The target's only tyrosine lay in a loop, just beyond a short run rich in lysine and arginine. The target was an RNA-binding S4 domain-containing protein from Bacillota, possibly one domain of a longer chain, and the binder was an antibody Fv. All structures and binding outcomes here were predicted, and none was measured.

Target sequence: MKKVKIHTPFIKLNQLLKWTNAAESGAAANHMIAEGRVKVNGQPELRKGRKIYPGDTVEVDQAESFLVE

Starting Fv: VH: EVQLVESGGGLVQPDGSLRLSCAVSGYTSSEDNVINWIRQTPGKGLEWVASVDDDGQTYYNPSVKGRITISRDGSKNTFYLQMNSLRAEDTAVYYCAKTEDIGGYEWFGVWGQGTLVTVSS VL: DIQLTQSPSSLSASVGDRVTITCRASKSISHSGRNFLNWYQQKPGRAPKLLIYAASTLQSGVPSRFSGSGSGTHFTLTISSLQPEDFATYYCQQSLDEIPTFGQGTKVEIK

In silico complex, binder last:
């Protein structure tokens, strides 16, 4: 599990995926989320604008996992 | 000081279309606005409709998705709400509003005067 | 979606009275010790105006007779000594979720 420090009080899910390079672009991030490839705190998340706060965990493709701090 | 002015409201028949505008003034070019459309009916109160964030990403209330589109022009000074397939329940005063924030706490800090949309035959 | 229910829907009070309005959320709107609830005042014919953010933090320029408290799913707005200019409708609003939602409003009438 990677630790990812954000410099804002929260980050939107689509922006997090772009910023961590889990997605190559905003459009790719949006598509990835809409396809159900992303979980937040263990639950599938389909909303690209989901707010991610420190303490939240994001998992992509059951492979890459981030703890946001 | 940021100011918002809505326009484009009026009377429209059911299943009709209408485009609302929100003119934004008083912001600097280094700061993109997060603009929202929020509507209010006398019986149903305030309902968030849509937003465009500082990256240009758009977000919609599921209740209006597919019928309503938010956009901004290339200057980032005017925001639009395109409303199609209008229904009686879309009758409301429509506000544009700017998101403000401190430390991750967000609120709607600057509002326009509102523009009335009436859907009736 | 997070539903907010205010109570009462309306009230009448005299100048000088202490008024308390409650807002109940269908899910907690607290995260990591932070409360994502705002209070707005709306006067007839005007757009809403922010009074309080973060449940209890007074916006600049708002009179100190306004205060907020609460956490989790229960929040209150208190007006300690009601003034004639305080007749308005008051709304709570949550900012935790992607889709912001508002309470149905509380109309405060001054006798």
């Amino acid at each position: 599990m990677k630790k990812v420090k954000i410099h804002t009080p929260f980050i939107k899910l689509n922006q997090l995926l772009k910023w961590t390079n889990a997605a190559e672009s905003g459009a790719a991030a949006n598509h990835m989320i809409a396809e159900g490839r992303v979980k937040v705190n263990g639950q599938p998340e389909l909303r690209k604008g989901r707010k991610i706060y420190p303490g939240d965990t994001v998992e992509v493709d059951q492979a890459e996992s981030f703890l946001v701090e | 000081e940021v100011q918002l002015v809505e326009s484009g409201g009026g009377l429209v028949q059911p299943d009709g279309s209408l485009r609302l505008s929100c003119a934004v003034s008083g912001y600097t070019s280094s700061e993109d606005n997060v603009i929202n459309w929020i509507r209010q009916t006398p019986g149903k109160g305030l309902e968030w409709v849509a937003s465009v964030d500082d990256d240009g990403q758009t977000y919609y209330n599921p209740s209006v998705k597919g019928r309503i589109t938010i956009s901004r022009d290339g200057s980032k000074n005017t925001f639009y709400l395109q409303m199609n397939s209008l229904r009686a329940e879309d009758t409301a005063v429509y506000y544009c509003a700017k998101t403000e924030d401190i430390g991750g706490y967000e609120w709607f800090g600057v509002w326009g005067q509102g523009t009335l949309v009436t859907v009736s035959s | 979606d997070i539903q907010l229910t205010q109570s009462p829907s309306s009230l009448s009070a005299s100048v000088g009275d202490r008024v308390t309005i409650t807002c109940r959320a269908s899910k907690s709107i607290s995260h990591s010790g932070r409360n994502f609830l705002n209070w707005y005042q709306q006067k007839p014919g005007r757009a809403p105006k922010l009074l309080i953010y973060a449940a209890s933090t007074l916006q600049s320029g708002v009179p100190s007779r306004f205060s907020g408290s609460g956490s989790g799913t229960h929040f209150t707005l208190t007006i300690s000594s009601l003034q004639p200019e305080d007749f308005a409708t008051y709304y709570c609003q949550q900012s935790l979720d992607e889709i912001p939602t508002f309470g149905q409003g509380t109309k405060v009438e001054i006798k």

Numbering is sequential along each chain. Binder residues are marked heavy or light, and unmarked residues belong to the target.

In the starting model, light H31 and F36 in CDR-L1 and light L96 in CDR-L3 packed against the tyrosine, Y53. Light D97 and E98 formed salt bridges with R47, and the backbone of light S95 hydrogen-bonded to K51. From CDR-H2, heavy D53 paired with K12, heavy D55 hydrogen-bonded to Q15, and heavy Q57, T58 and Y59 gathered around K48. Heavy E106 in CDR-H3 engaged F10 and K51. Each variant was made from, and compared with, the best design so far, termed the baseline.

## Variant 1

The heavy Y59K + heavy E106K + light S95D variant was set against the baseline, and its predicted binding was inferior. No reliable pose emerged. Heavy Y59 had packed against K12, K48 and G49, and heavy E106 had paired with K51, so both new lysines would probably face like charges. The share due to light S95D could not be separated.

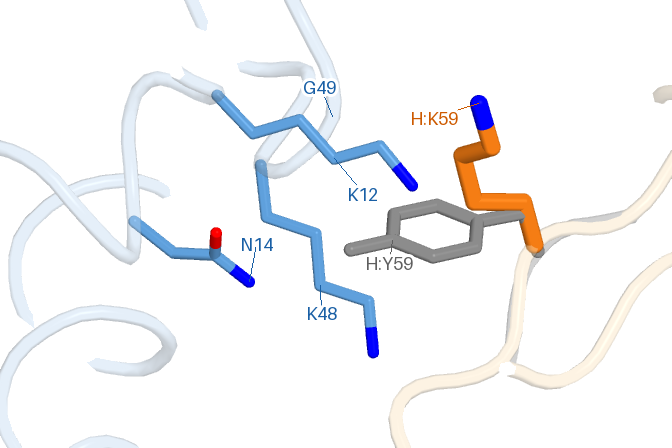
Heavy Y59K laid onto the baseline pose near K12, N14, K48 and G49, with the old side chain gray, the new one orange and target residues blue. Only one of the repeated predictions is pictured each time, with dashes for its possible hydrogen bonds; the discussion ignores those that don't recur across predictions.

## Variant 2

The modelled interaction between the target and the heavy E106L + light H31Y variant was essentially unaffected, although the pose changed. Heavy L106 lost the K51 salt bridge and only grazed F10. Light Y31 lay against H7, T8 and P9, whereas the histidine had contacted Y53 and D56. The new contacts may have offset the losses, but the baseline stayed.

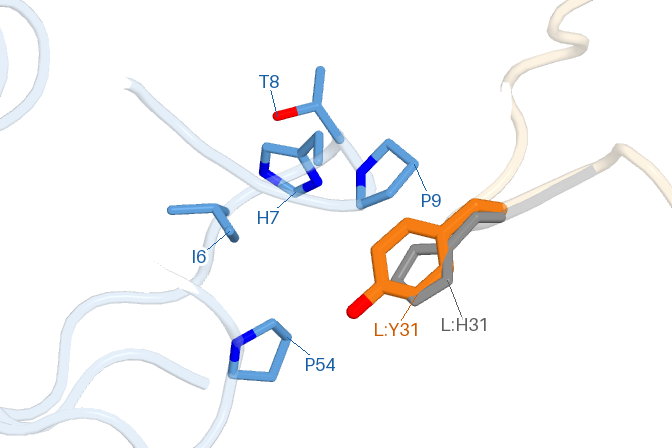
Light H31Y near I6, H7, T8, P9 and P54, with the old binder laid onto the new pose.

## Variant 3

Following heavy Q57E + heavy T58D + light I99V, the binder was predicted to bind more strongly. Heavy E57 kept the hydrogen bond to N30 and turned the one to K48 into a salt bridge. Heavy D58 retained its backbone bond to K48 and also paired with that lysine's charge. Light 99 had no stable contact before or after, so the carboxylates were the likelier cause. All three substitutions entered the baseline.

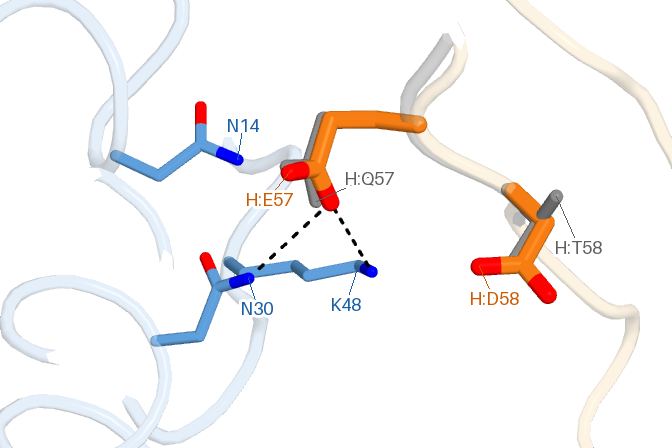
Heavy Q57E + T58D beside N14, N30 and K48.

## Variant 4

When heavy E106Y + light L96W was introduced, the computed verdict for binding was severe impairment, and no pose could be trusted. Tyrosine could not reproduce the salt bridge from heavy E106 to K51. Because leucine at that position had been tolerated in variant 2, lost charge alone seemed an incomplete explanation. Either large ring might have crowded its site, beside F10 or Y53 respectively.

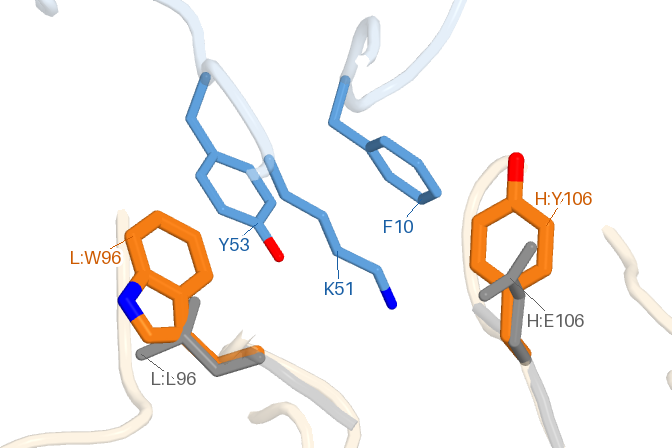
Heavy E106Y + light L96W laid onto the baseline pose near F10, K51 and Y53.

## Variant 5

With light F36Y + light E98D, the binder was predicted to hold the target more firmly. Light Y36 packed against Y53 as the phenylalanine had. In the current baseline, light E98 lay along R47 and G49 and hydrogen-bonded to the G49 backbone. The shorter aspartate exchanged that bond for a salt bridge with R47 and extended its packing to R50, suggesting a closer fit to the basic loop.

Elsewhere, light H31 gained packing and a hydrogen bond to the backbone of P54, while heavy E106 lost its packing with F10. Both substitutions were carried forward.

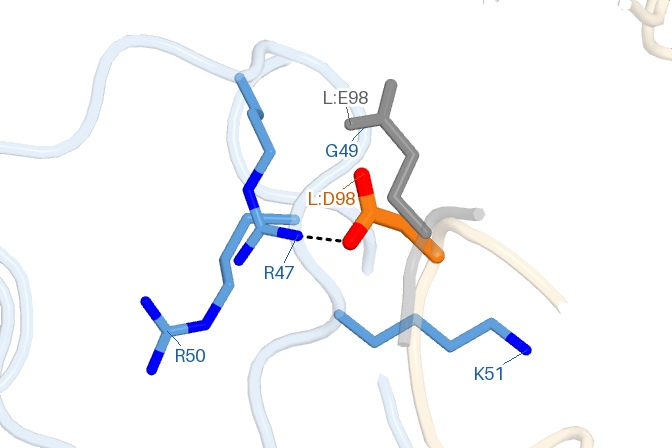
Light E98D beside R47, G49, R50 and K51.

## Variant 6

Set against the baseline, heavy S29V + heavy G104Q was far inferior in predicted binding and gave no dependable pose. Heavy S29 in CDR-H1 had made no lasting contact with the target, and heavy G104 in CDR-H3 had only brushed P9 and F10. These contacts did not explain the loss, although either substitution could have altered the shape of its loop.

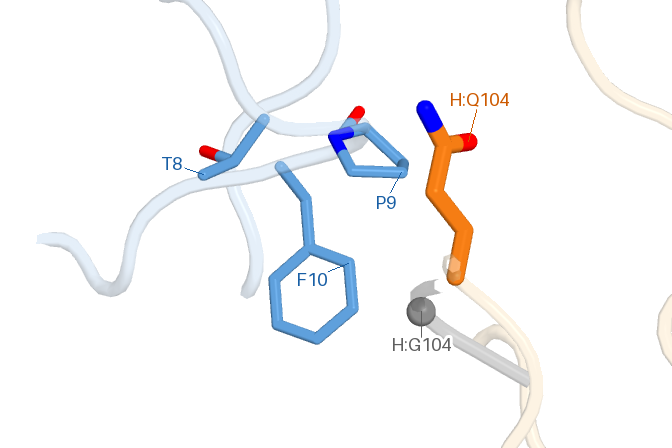
Heavy G104Q laid onto the baseline pose near T8, P9 and F10.

## Variant 7

The predicted interaction between the target and the heavy E57A + light H31R variant suffered greatly. Alanine gave up both the N30 hydrogen bond and the K48 salt bridge. Light R31 kept the contacts with Y53 and the P54 backbone and gained a salt bridge with D56, but no longer packed against P54. The new ion pair apparently could not repay these losses.

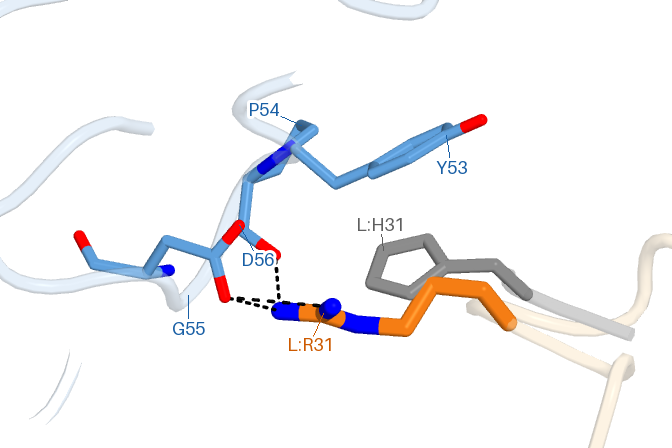
Light H31R beside Y53, P54, G55 and D56.

## Variant 8

Following heavy G104Q + light L96Y, the binder was expected to bind more strongly. Where glycine had scarcely reached the target, heavy Q104 packed against P9 and F10 and hydrogen-bonded to the F10 backbone. Light Y96 preserved the leucine's backbone bond and packing with Y53, now with one aromatic ring against another. Both joined the baseline. The result also pointed to heavy S29V, alone or in combination, as the difficulty in variant 6.

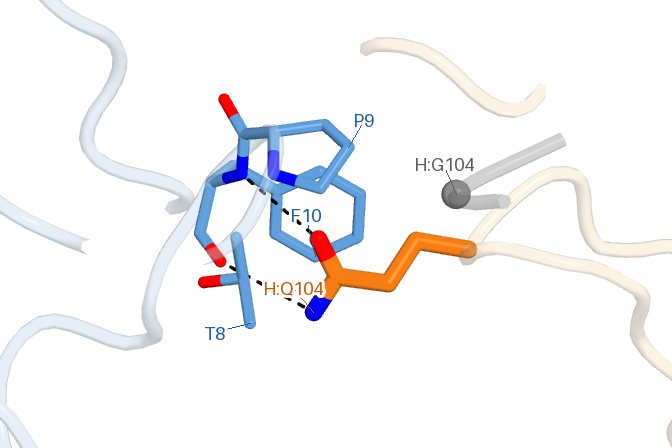
Heavy G104Q beside T8, P9 and F10.

## Variant 9

For heavy Q104V + light Y96R, the computed verdict was a large impairment of binding, with no credible pose. Valine had no side-chain amide with which to bond to the F10 backbone. Arginine replaced a ring packed against Y53 and added positive charge near an already basic loop, which was probably unfavorable.

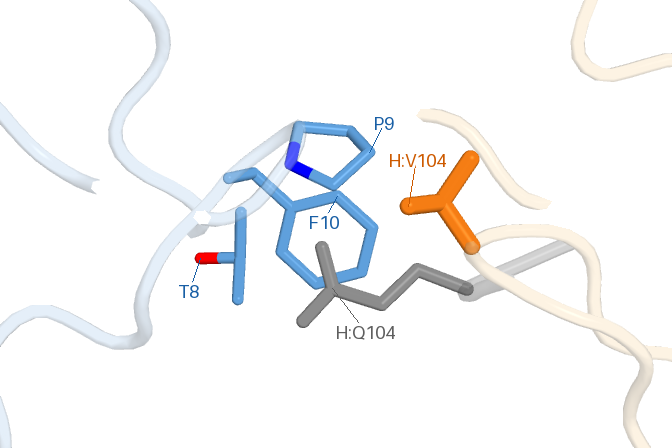
Heavy Q104V laid onto the baseline pose near T8, P9 and F10.

## Variant 10

With heavy D55F + heavy D58S + light S95D, the modelled binder held the target far less firmly, and its placement was uncertain. Heavy D55, by then only marginally in contact with Q15, became a bulky hydrophobe, and heavy 58 lost the charge that paired with K48. Light S95 had bonded to K51 through its backbone, which aspartate might have displaced. No single cause could be assigned.

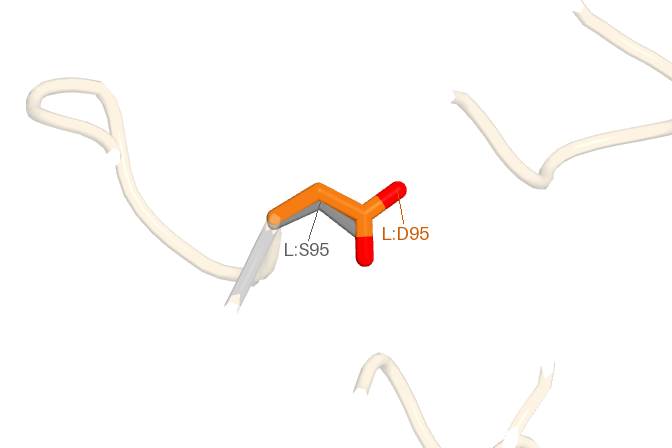
Light S95D laid onto the baseline pose, with no target residue close enough to be drawn.

## Variant 11

The heavy Y59W + light Y36F variant proved far inferior to the baseline in predicted binding. Tryptophan packed only against K48, whereas the tyrosine had also covered K12 and G49. The salt bridge from heavy D53 to K12 disappeared, although heavy E57 gained a hydrogen bond to N14. Light F36 still packed against Y53, so the likelier problem was a ring too large for the space between the two lysines.

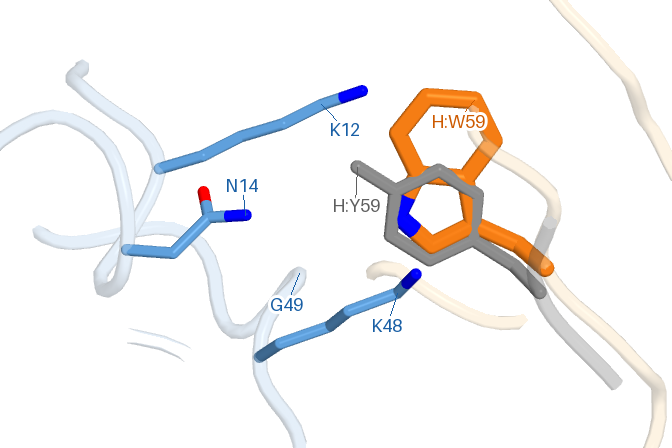
Heavy Y59W beside K12, N14, K48 and G49.

## Variant 12

The modelled interaction between the target and the heavy D32E + heavy G103E variant benefited. Heavy 32 in CDR-H1 had no persistent contact in either form. Heavy E103 packed against T8, where glycine had merely skimmed P9. Heavy Y59 gained a hydrogen bond to N14, and heavy E106 regained F10, but heavy Q104 lost its contacts with F10 and heavy D53 its salt bridge with K12. This mixed exchange did not clearly explain the gain. The variant became the baseline.

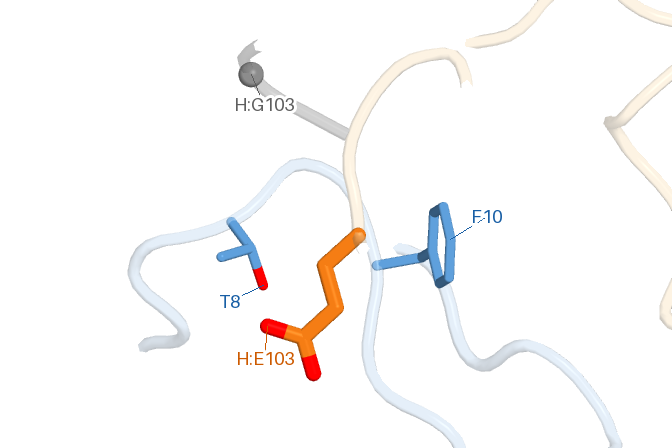
Heavy G103E near T8 and F10, with the old binder laid onto the new pose.

## Variant 13

Following heavy D58S + heavy Q104G, the binder was predicted to bind about as strongly as before. Serine kept the backbone bond to K48 without the salt bridge. Glycine reduced the packing against P9 to a glancing contact with P9 and F10, and heavy E106 no longer packed against F10. Neither replaced side chain appeared essential in this background, but the baseline was retained.

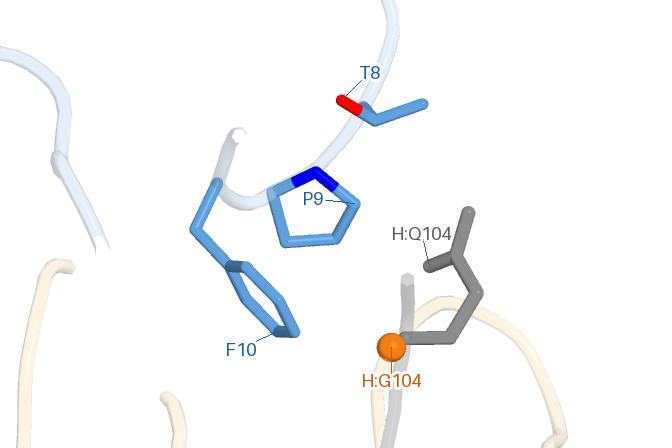
Heavy Q104G beside T8, P9 and F10.

## Variant 14

When light H31R + light Y36F was introduced, the predicted verdict was again a severe impairment, and no reliable pose was found. Both original residues had packed against Y53, and the histidine had also engaged P54. Each substitution had appeared in an earlier variant that fared poorly, but neither was tried alone. Compact rings may suit light 31 better than a long, flexible cation.

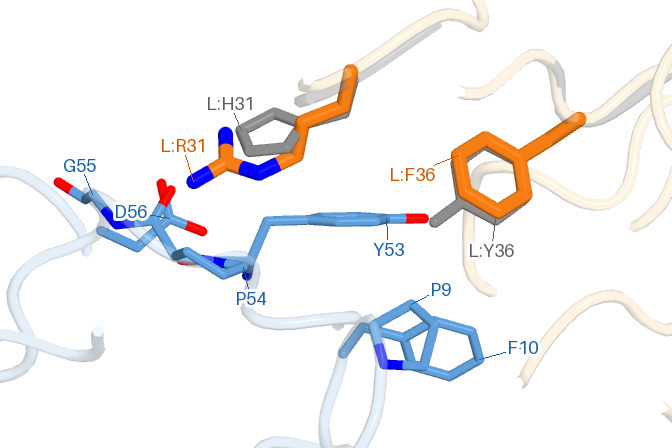
Light H31R + Y36F laid onto the baseline pose near P9, F10, Y53, P54, G55 and D56.

## Variant 15

With heavy Y59Q + heavy Q104V, the binder was predicted to hold the target less firmly. Heavy Q59 made only faint contact with K12 and G49, losing the tyrosine's packing and its bond to N14. Heavy E57 picked up contacts with N14 and K48, apparently without compensating. Heavy V104 still packed against P9, making the missing aromatic ring the more plausible cause.

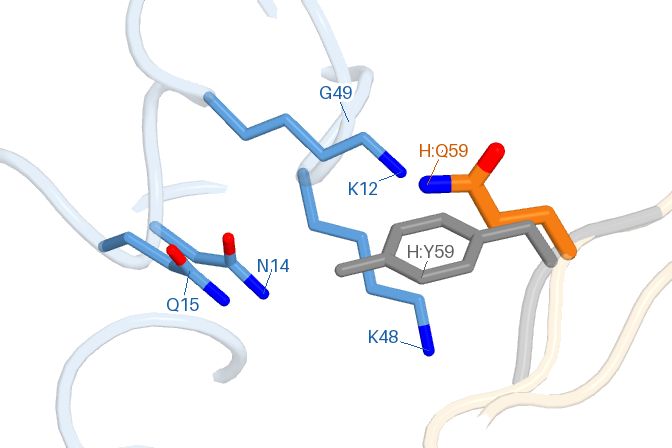
Heavy Y59Q beside K12, N14, Q15, K48 and G49.

## Variant 16

Compared with the baseline, heavy D58E + light S95D + light D98R was far inferior in computed binding and lacked a trustworthy pose. Heavy E58 conserved the charge facing K48, but light R98 reversed the one paired with R47 and would probably be repelled by R47 and R50. Light S95D had now featured in three variants that fared worse, always with other substitutions.

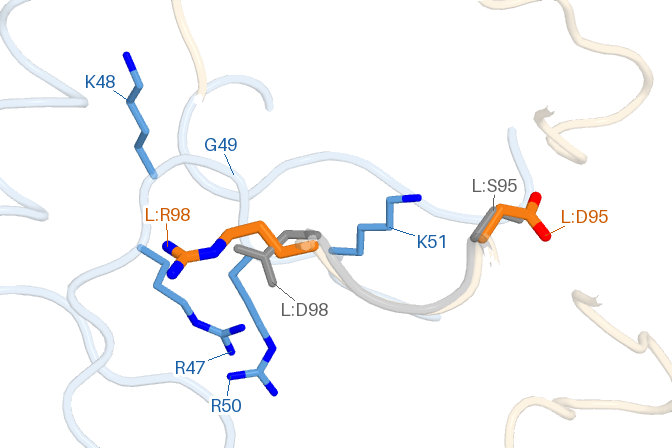
Light D98R + S95D laid onto the baseline pose near R47, K48, G49, R50 and K51.

## Variant 17

The predicted interaction between the target and the heavy E57K + heavy E103R + light D98F variant suffered heavily, and the pose changed. Heavy K57 lay against K48 without the former salt bridge or N30 bond. Heavy R103 moved from T8 to Y53, and light F98 packed along E45, L46 and R47 with no ion pair. Removing three acids while adding two bases probably undid the charge match with the site.

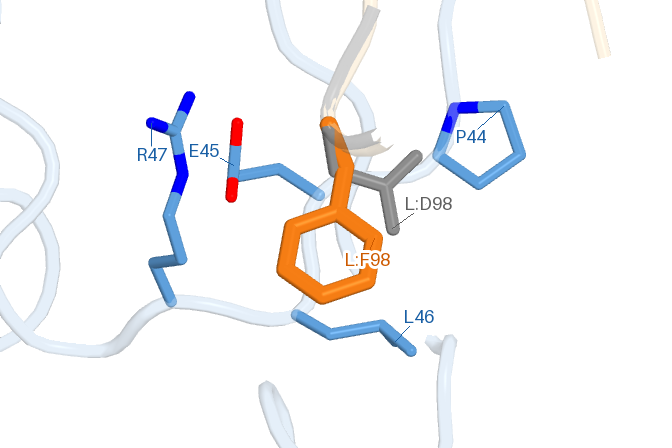
Light D98F near P44, E45, L46 and R47, with the old binder laid onto the new pose.

## Variant 18

Following heavy D58N + heavy Y59G, the binder was predicted to bind much more weakly and could not be placed with confidence. Asparagine removed a charge facing K48, a loss tolerated with serine in variant 13. Glycine removed the whole side chain that had contacted K12, N14, K48 and G49, and was therefore the more probable cause.

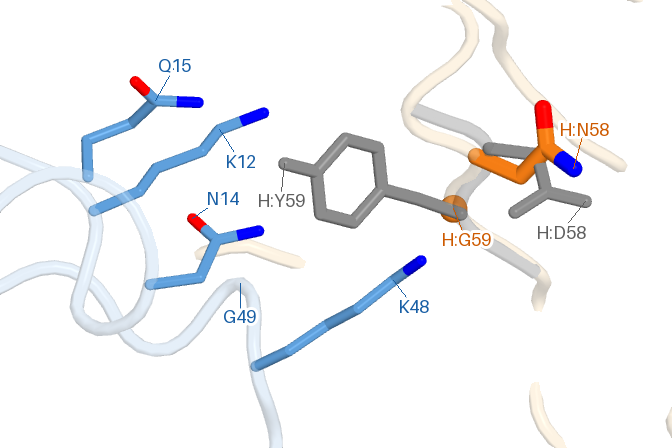
Heavy D58N + Y59G laid onto the baseline pose near K12, N14, Q15, K48 and G49.

## Final design and site preferences

The best design was variant 12, which had a confidently modelled interface and far better predicted binding than the start. It carried heavy D32E + Q57E + T58D + G103E + G104Q and light F36Y + L96Y + E98D + I99V.

Final Fv: VH: EVQLVESGGGLVQPDGSLRLSCAVSGYTSSEENVINWIRQTPGKGLEWVASVDDDGEDYYNPSVKGRITISRDGSKNTFYLQMNSLRAEDTAVYYCAKTEDIEQYEWFGVWGQGTLVTVSS VL: DIQLTQSPSSLSASVGDRVTITCRASKSISHSGRNYLNWYQQKPGRAPKLLIYAASTLQSGVPSRFSGSGSGTHFTLTISSLQPEDFATYYCQQSYDDVPTFGQGTKVEIK

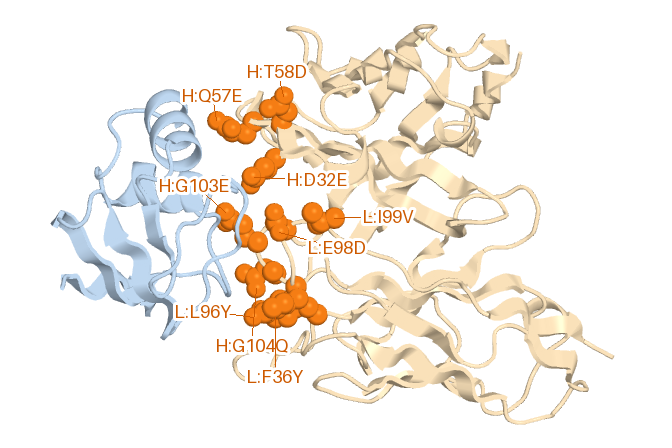
The final complex, with the target pale blue, the binder pale orange and side chains that differ from the start as orange spheres.

Every variant combined substitutions, so preferences at single positions remained inferences. The predictions favored acids facing the basic loop: heavy E57 at K48 and N30, and light D97 and D98 at R47. The salt bridges from heavy D58 to K48 and heavy E106 to K51 looked more negotiable. Tyrosine was favored at heavy 59, between K12 and K48, where lysine, tryptophan, glutamine and glycine each accompanied weaker predicted binding.

Around Y53 and P54, the models favored moderately sized rings, namely light H31, Y36 and Y96, with the light S95 backbone holding K51. Heavy E103 and Q104 and light R34 added packing along T8 and P9, although heavy Q104 appeared dispensable. The predictions argued against new positive charges at the interface, tryptophan at heavy 59 or light 96, and, less certainly, aspartate at light 95 and valine at heavy 29.